The target is a DUF3224 domain-containing protein from Actinomycetes.

Target sequence: MPSAESTFQVQDYESVEWSPEITTGLPTGHAHIRKAFTGALSGRAIAQFSYSYDGESNTGTFVALESIEATLDGRQGSFNVVHSSTVQGGAVGPSRSDYLRIVPGSGTGALRGISGDGALWVESDGTHRIRLDYEIPDPPA

Starting binder sequence: MKEVYKKAKKKLTKKEFRDFRFLSMMFQPPGSDYDEDGDNLSENAQEFLKKQMKKLLKKAKER

Here is the predicted structure of the unmutated complex.
Amino acid sequence: MPSAESTFQVQDYESVEWSPEITTGLPTGHAHIRKAFTGALSGRAIAQFSYSYDGESNTGTFVALESIEATLDGRQGSFNVVHSSTVQGGAVGPSRSDYLRIVPGSGTGALRGISGDGALWVESDGTHRIRLDYEIPDPPA
Amino acid sequence: MKEVYKKAKKKLTKKEFRDFRFLSMMFQPPGSDYDEDGDNLSENAQEFLKKQMKKLLKKAKER
């Protein structure tokens, strides 16, 4: 099973209009975040984040559906991933995602049929990293 | 980042401020106590967040 690793930079975020009808103990929100990947995965992404988070307590969970357009180990295409993280109080933010999964069926181009999982994390020096553990079936001749 | 957060809280809507704090959390380094003032964020993270704050404040001023 191939494994690919890259760094990424958050290039932009955009607040999305969101007015929840149900109030809970941790307020919710929605945002879009743009990323650039460098390394074995090289390209760009746009992630749709939904979160339940309070900055005073540093407590919450987020889920992201992220579309990536990139070259992965020399294969050009696009695909979606879903990833999530939970943070709880006095502990630092996500050092590693709770999970990251490639959305089956989302691959295009040379990435058609891609599946797998991986992780996102932040290094102690602030570097953002992604690892993908993926498979791409041989296409029919 | 304390003064950036203080200004954001004063000038942005609750929703905008919540989004900004969420974005800031994504840059928190592992293995250290949470610092609500953001002093433990890397220099690159602080620079990026300050740029994003300027964009948000410009939009807020145009409202």
């Amino acid at each position: 099973m191939p494994s690919a690793e890259s760094t990424f930079q958050v290039q932009d975020y955009e607040s999305v209009e969101w007015s929840p009808e149900i109030t809970t103990g941790l307020p919710t929100g929605h945002a879009h975040i743009r990323k650039a990947f460098t390394g074995a995965l090289s390209g760009r992404a746009i992630a749709q984040f939904s979160y339940s988070y309070d900055g005073e307590s540093n407590t919450g969970t987020f889920v992201a559906l992220e579309s990536i357009e990139a070259t992965l180990d020399g294969r050009q295409g696009s695909f979606n991933v879903v990833h999530s993280s939970t943070v709880q109080g006095g502990a630092v933010g996500p050092s590693r995602s709770d999970y990251l999964r490639i959305v089956p069926g989302s691959g295009t181009g040379a990435l058609r049929g891609i599946s797998g999982d991986g992780a996102l994390w932040v290094e102690s020096d602030g570097t953002h990293r992604i690892r993908l553990d993926y498979e791409i079936p041989d296409p029919p001749a | 980042m304390k003064e950036v957060y203080k200004k954001a809280k004063k000038k942005l809507t609750k929703k905008e401020f919540r989004d900004f704090r969420f974005l800031s959390m994504m840059f928190q380094p592992p293995g250290s106590d949470y610092d609500e003032d953001g002093d433990n964020l890397s220099e690159n993270a602080q620079e990026f967040l300050k740029k994003q704050m300027k964009k948000l404040l410009k939009k807020a001023k145009e409202r």

Every structure and binding outcome described here is a computational prediction, not a measurement.

What happens with M25->W in the binder's second helix? Predicted affinity falls. M25 rests against target Y53 and F62, whereas the mutant cannot be placed on the target with confidence. Tryptophan is larger and more rigid than methionine and may not fit among these particular neighbours. The starting design stays.

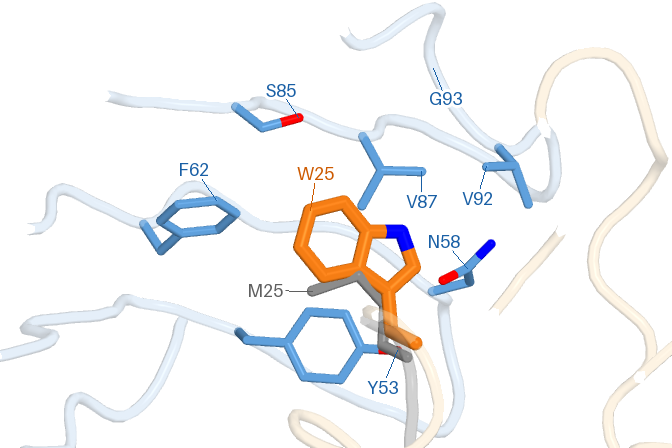
M25->W near target Y53, F62 and V87, with the old side chain gray, the new one orange and target residues blue. The close-ups each come from a single predicted structure, whose polar contacts are dashed; a bond that most other predictions lack is treated as absent in the text.

How does the binder respond to P29->Y and P30->Y in its loop, with F48->L in helix 3? The predicted effect is negative. Originally P30 lies against target V122, E123 and S124, P29 grazes V92 and S124 of the target, and F48 covers target V10, Q11 and D12. No reliable complex emerges for the mutant. Losing the prolines may loosen the loop, and leucine offers less surface, but neither cause is isolated.

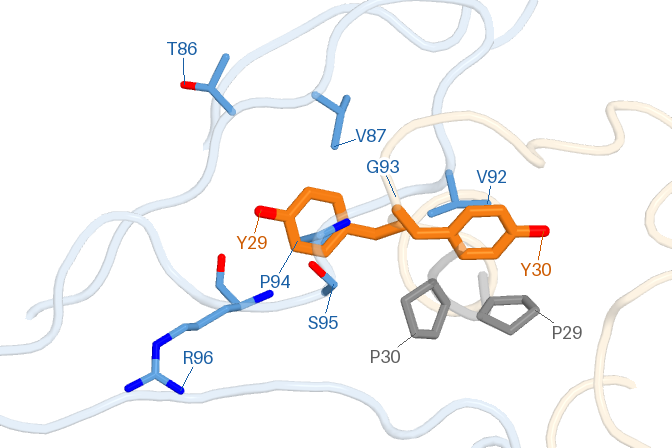
P29->Y and P30->Y laid onto the earlier design's pose, near target V87, V92 and S95.

What does F27->A in helix 2 do? It lowers predicted affinity. F27 contacts target V10, and with alanine the binder's placement becomes uncertain. A methyl group probably cannot supply the hydrophobic contact that the ring makes with this strand.

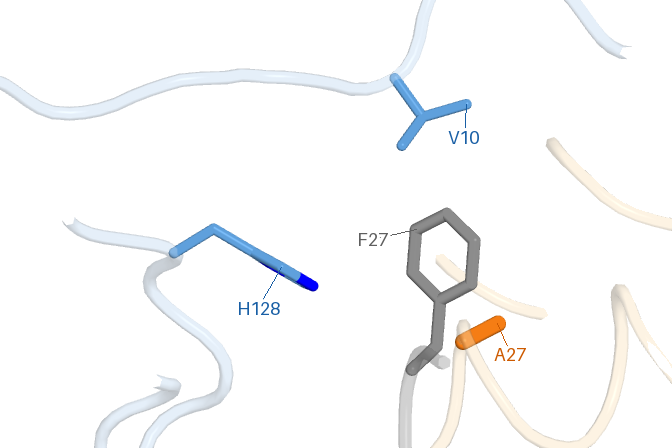
F27->A beside target V10 and H128.

What follows from R18->N, also in helix 2? Predicted affinity rises sharply. Arginine leans on target P27 and Y51, while the shorter asparagine hydrogen-bonds to the backbone of target Y53 and G55. Binder M26 and F48 both gain contact with target Y13, although binder D19 loses a backbone hydrogen bond to target Y51. A compact amide seems to seat the helix better, and this mutant becomes the best design so far.

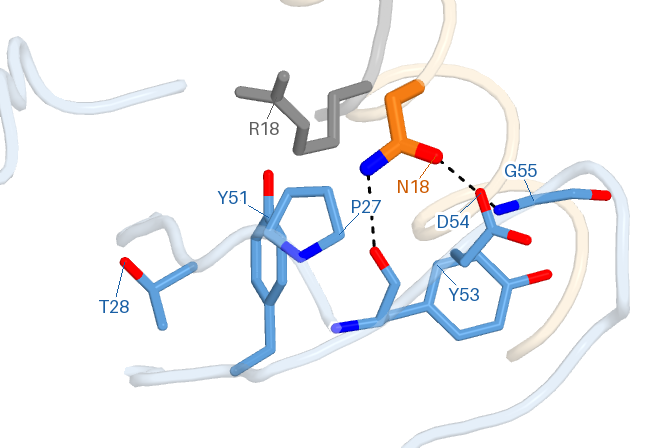
R18->N with target P27, Y51, Y53 and G55.

Do L23->V in helix 2 and S32->G in the loop make a difference? Predicted affinity is essentially unchanged. Valine meets target Y13 as leucine does, and position 32 only skims the target with either residue. Binder K55 and K59 gain salt bridges to target E14, while M26 loses target F49 and Y34 stops packing against target G90. The gains and losses may cancel, and neither mutation is kept.

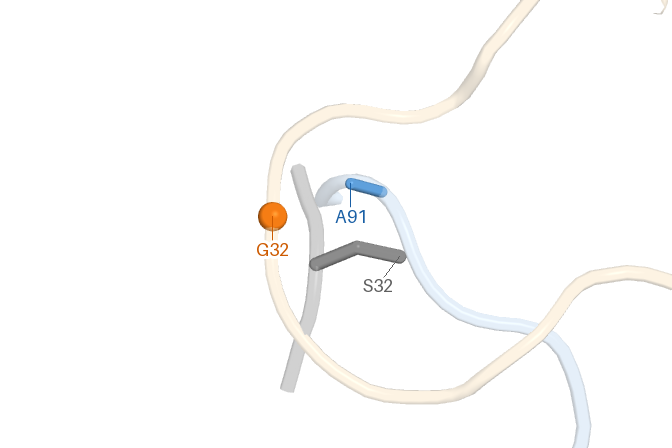
S32->G next to target A91.

What comes of combining M26->V in helix 2 with P29->I and Y34->F in the loop? The predicted effect is strongly negative. Beforehand, M26 sits among target Y13, I33 and F49, P29 touches target S124, and Y34 lies against target N58 and G90. The mutant has no dependable placement, so its contacts cannot show whether the shorter side chain, the lost proline or the missing hydroxyl matters most.

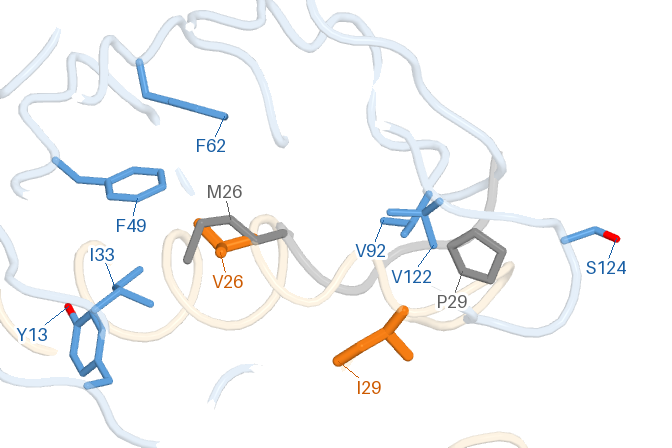
M26->V and P29->I with target Y13, I33, F49 and S124.

How does a mutant with F22->A in helix 2 and Q28->K in the loop fare? Its predicted affinity falls. F22 nestles among the target's aromatic Y13, F49, Y51, Y53 and F62, and alanine no longer reaches Y13 or F49. Position 28 stays at the fringe. The missing ring is the likelier cause, and new salt bridges from binder K55 and K59 to target E14 do not make up the loss.

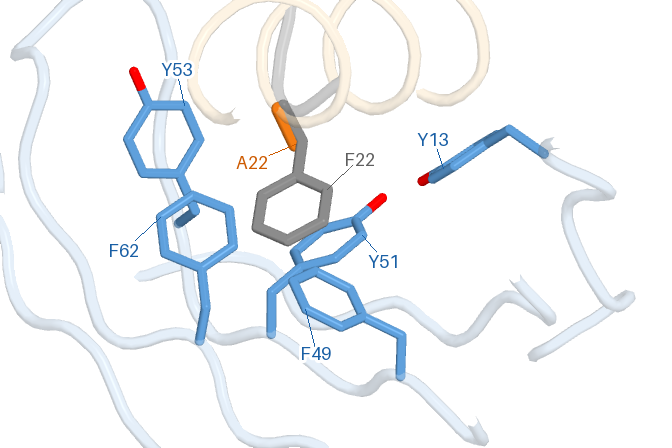
F22->A among target Y13, F49, Y51, Y53 and F62.

What about S32->D in the loop together with Q52->H in helix 3? The predicted effect is positive. Q52 hydrogen-bonds to the backbone of target Y13, whereas histidine packs against that residue. Position 32 hardly meets the target before or after, and binder P30 loses contact with target V122. Ring packing at 52 may help, though the contacts do not settle which mutation matters. Both are carried forward.

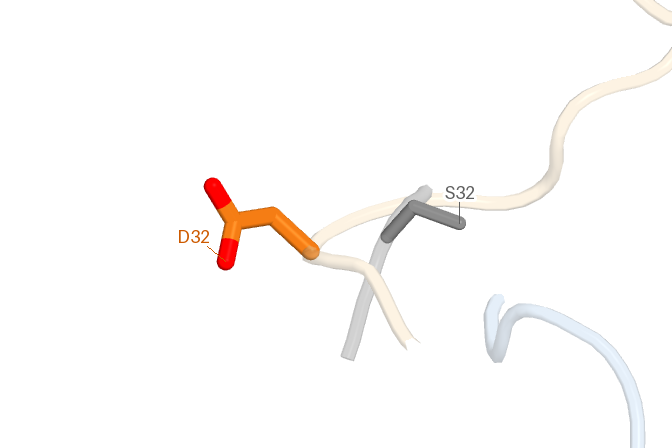
S32->D, with no target residue close enough to be drawn.

Which way does D19->R in helix 2 move the prediction? Predicted affinity falls. Aspartate hydrogen-bonds to target Y13, S15 and Y51. Arginine manages only a backbone hydrogen bond to target Y13 and packing against S15. This hydroxyl-rich patch appears to suit a short acceptor better than a long, positively charged donor.

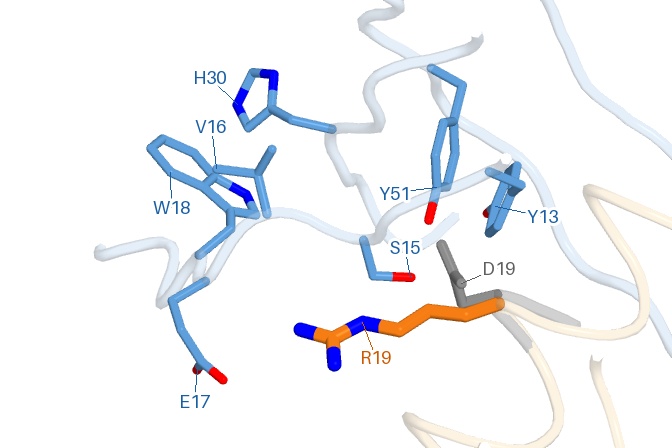
D19->R with target Y13, S15 and Y51.

What results from D19->M and F22->W in helix 2, plus P30->T in the loop? Predicted affinity falls steeply. Methionine touches target Y13 and S15 but makes none of aspartate's hydrogen bonds. Tryptophan reaches target A31 and I33 while leaving Y13, and threonine trades target E123 and S124 for packing at S95 and W121 and hydrogen bonds to the V122 backbone. Binder K55 also loses its salt bridge to target D12. The lost polar bonds plausibly outweigh the new contacts.

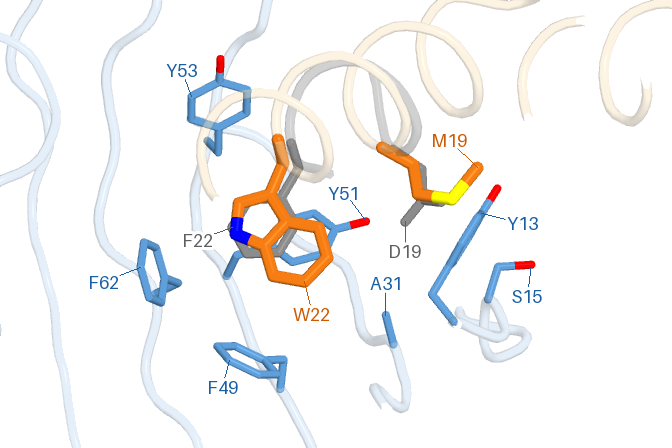
F22->W and D19->M near target Y13, S15, A31 and F49.

How do N18->R in helix 2 and the loop mutations P29->G and N40->G play out? Their predicted effect is strongly negative. Arginine rests against target P27, Y51 and Y53, giving up asparagine's hydrogen bonds to the target backbone. G29 loses proline's packing against target S124, and position 40 has no lasting contact either way. Undoing R18->N probably explains much of this, and the glycines may add unhelpful flexibility.

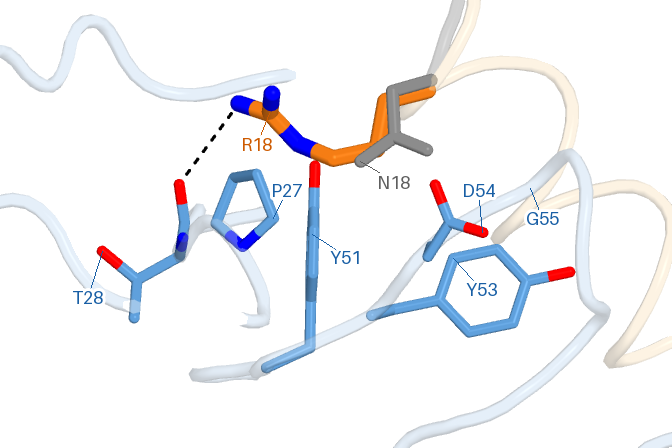
N18->R beside target P27, Y51, Y53 and G55.

What if K15->L and N18->I in helix 2 accompany D32->Y in the loop? Predicted affinity falls. Isoleucine touches target P27, but its side chain cannot bond to the backbone of target Y53 and G55 as asparagine does. Position 15 remains peripheral, while Y32 gains a main-chain hydrogen bond with target V92. The result again suggests that the amide at 18 matters, without isolating it.

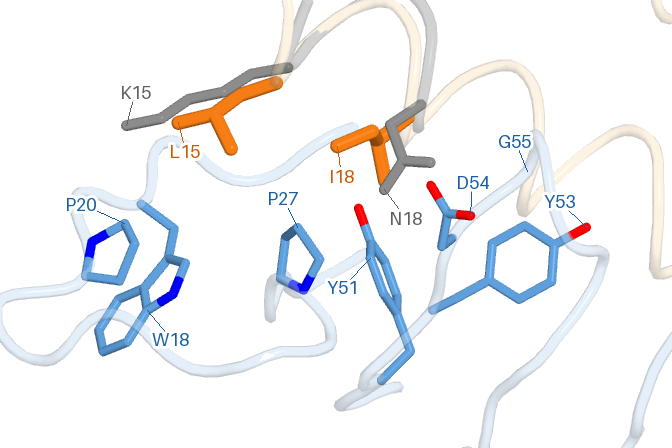
N18->I and K15->L with target W18, P27, Y53 and G55.

Where do D19->E, R21->A and L23->I, all in helix 2, lead? They bring a large fall in predicted affinity. Glutamate keeps the charge but loses the hydrogen bonds to target Y13, S15 and Y51, perhaps because it is too long. Alanine still touches target G55 but lacks arginine's hydrogen bond to its backbone. Isoleucine preserves leucine's contact with target Y13, so the polar losses are the more likely cause.

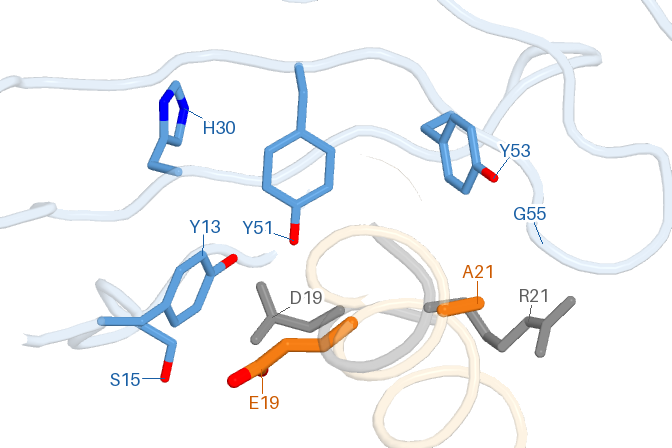
D19->E and R21->A near target Y13, S15, Y51 and G55.

What is the outcome of M25->L in helix 2, G31->M in the loop and H52->I in helix 3? The predicted effect is strongly negative. Leucine keeps target Y53 and V87 but leaves F62 for G90 and V92. M31 loses glycine's faint contact with target V92, while I52 stays on target Y13 and adds a backbone hydrogen bond. The binder shifts, and its D19 loses hydrogen bonds to target Y13 and S15, so the cost may arise partly away from the mutated sites.

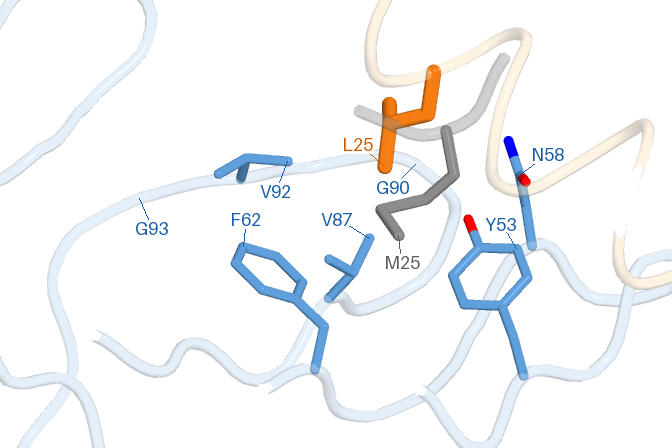
M25->L with target Y53, F62, V87 and V92.

How does the design fare with M25->W and M26->V in helix 2 and Y34->F in the loop? Predicted affinity rises, making this the best design so far. Tryptophan retains methionine's contacts with target Y53, F62 and V87 and spreads onto G60, T61, S85 and T86. Valine keeps target I33 but loses Y13 and F49, and F34 stays against target N58 without tyrosine's hydrogen bonds.

Earlier, the predicted effect is negative both for M25->W alone and for M26->V and Y34->F alongside P29->I. A smaller residue at 26 may let the helix accommodate tryptophan, although the mutations adopted in between could also contribute.

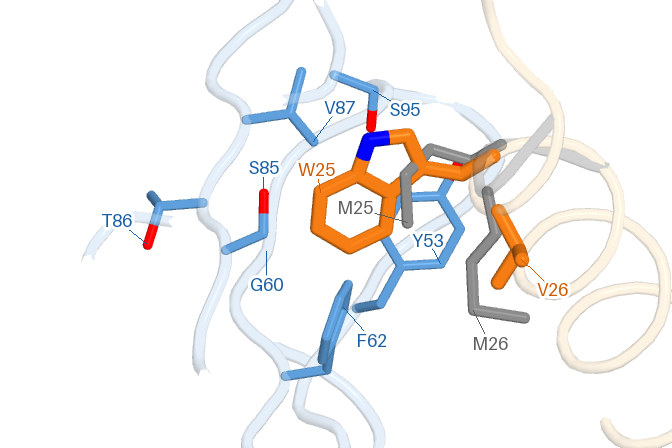
M25->W and M26->V with target Y53, G60, F62, S85 and V87.

What does D19->N in helix 2 do on its own? The predicted effect is negative. Asparagine has nearly the shape of aspartate and still hydrogen-bonds to target Y13 and Y51, but the bond to target S15 disappears. That bond, the negative charge or both seem to count.

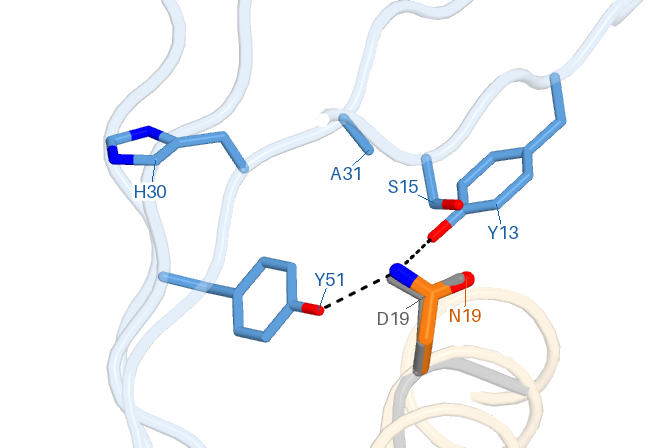
D19->N beside target Y13, S15 and Y51.

What happens when F34->M in the loop is paired with F48->N in helix 3? Predicted affinity falls sharply. F34 contacts target N58 and F48 lies along the target strand from V10 to Y13, yet neither replacement holds a steady contact. The binder moves, and its D19 loses hold of target Y13. One or both rings probably help brace helix 2 in position.

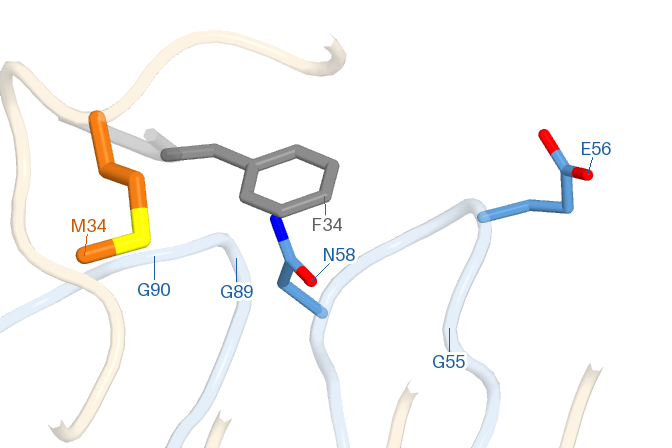
F34->M near target G55, N58 and G90.

How do D19->G and F27->Y in helix 2 work with P30->T in the loop? The predicted effect is strongly negative. Glycine replaces aspartate's network with just a backbone hydrogen bond to target Y13. Tyrosine keeps target V10 and adds H128, and threonine leaves target E123 and S124 for R96, W121 and the V122 backbone. Binder F22 and V26 lose target Y13 and I33, respectively. Again, new contacts elsewhere apparently cannot replace D19, though losing P30 may also hurt.

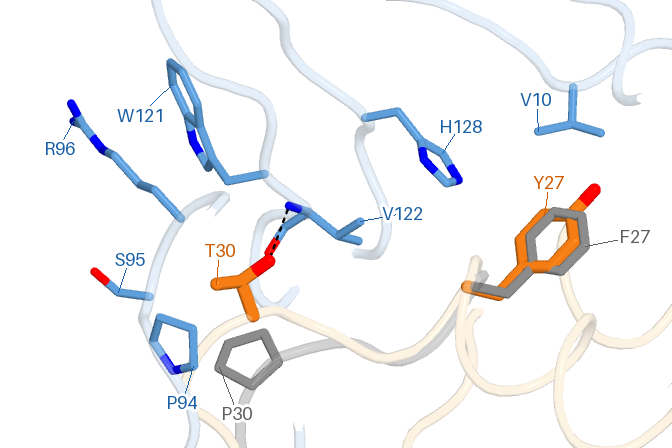
P30->T and F27->Y with target V10, W121, V122 and H128.

What does Q28->E in the loop change? Predicted affinity falls a long way. Glutamine only brushes target S95 and V122, and glutamate only brushes target G126, so direct contacts explain little. Despite some gains elsewhere, binder P29 and P30 lose target S124 and E123, respectively, and binder K9 loses its salt bridge to target E56. Added negative charge near the target's acidic E123 and D125 might displace the loop.

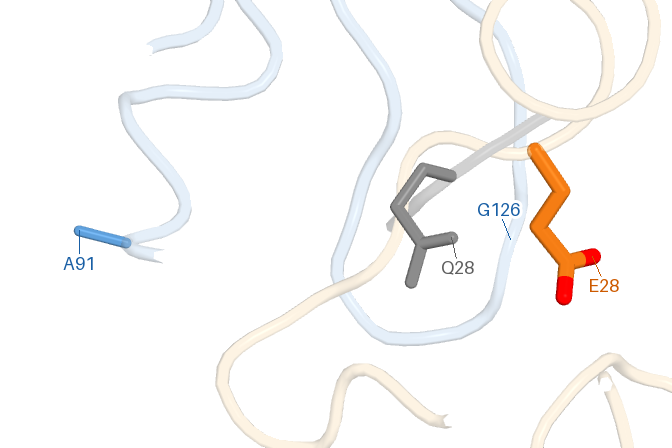
Q28->E near target A91 and G126.

The best design overall carries R18->N, M25->W, M26->V, S32->D, Y34->F and Q52->H. Its modelled interface is confident, and its predicted affinity is far above that of the starting binder.

Final binder sequence: MKEVYKKAKKKLTKKEFNDFRFLSWVFQPPGDDFDEDGDNLSENAQEFLKKHMKKLLKKAKER

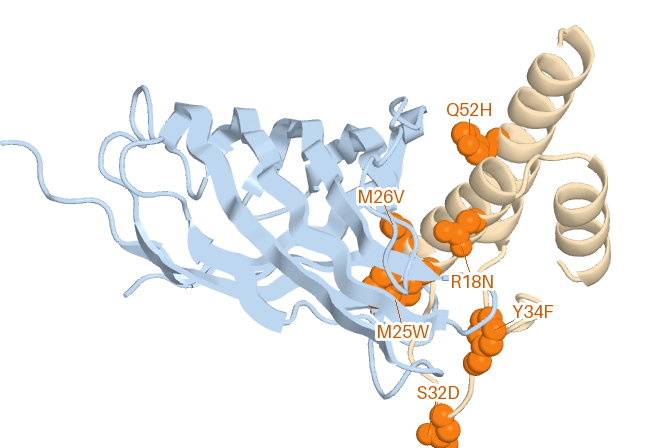
The whole final complex, with the target pale blue, the binder pale orange and side chains that differ from the start as orange spheres.

The predictions favor a binder whose second helix combines short polar side chains with large aromatic ones. Position 18 is best served by asparagine, bonded to the backbone of target Y53 and G55, and position 19 by aspartate, bonded to target Y13, S15 and Y51. Binder F22 fills the target's aromatic cluster, and F27 covers target V10. Tryptophan at 25 spreads across the target strands around F62 and V87, but is favored only in a design that also has V26 and F34. Position 23 appears to tolerate either leucine or valine against target Y13.

Around that helix, the predictions favor keeping the loop prolines at 29 and 30 beside target S124, a ring at 34 against target N58, and phenylalanine at 48 along target V10 to Y13, although this evidence comes from combined mutations. They argue against replacing D19 even with a close relative, putting arginine or isoleucine at 18, stripping the interface rings, or placing glutamate at 28. Extra contacts at the edges do not bring a predicted gain in any mutant that gives up the central hydrogen bonds of N18 or the D19 side chain.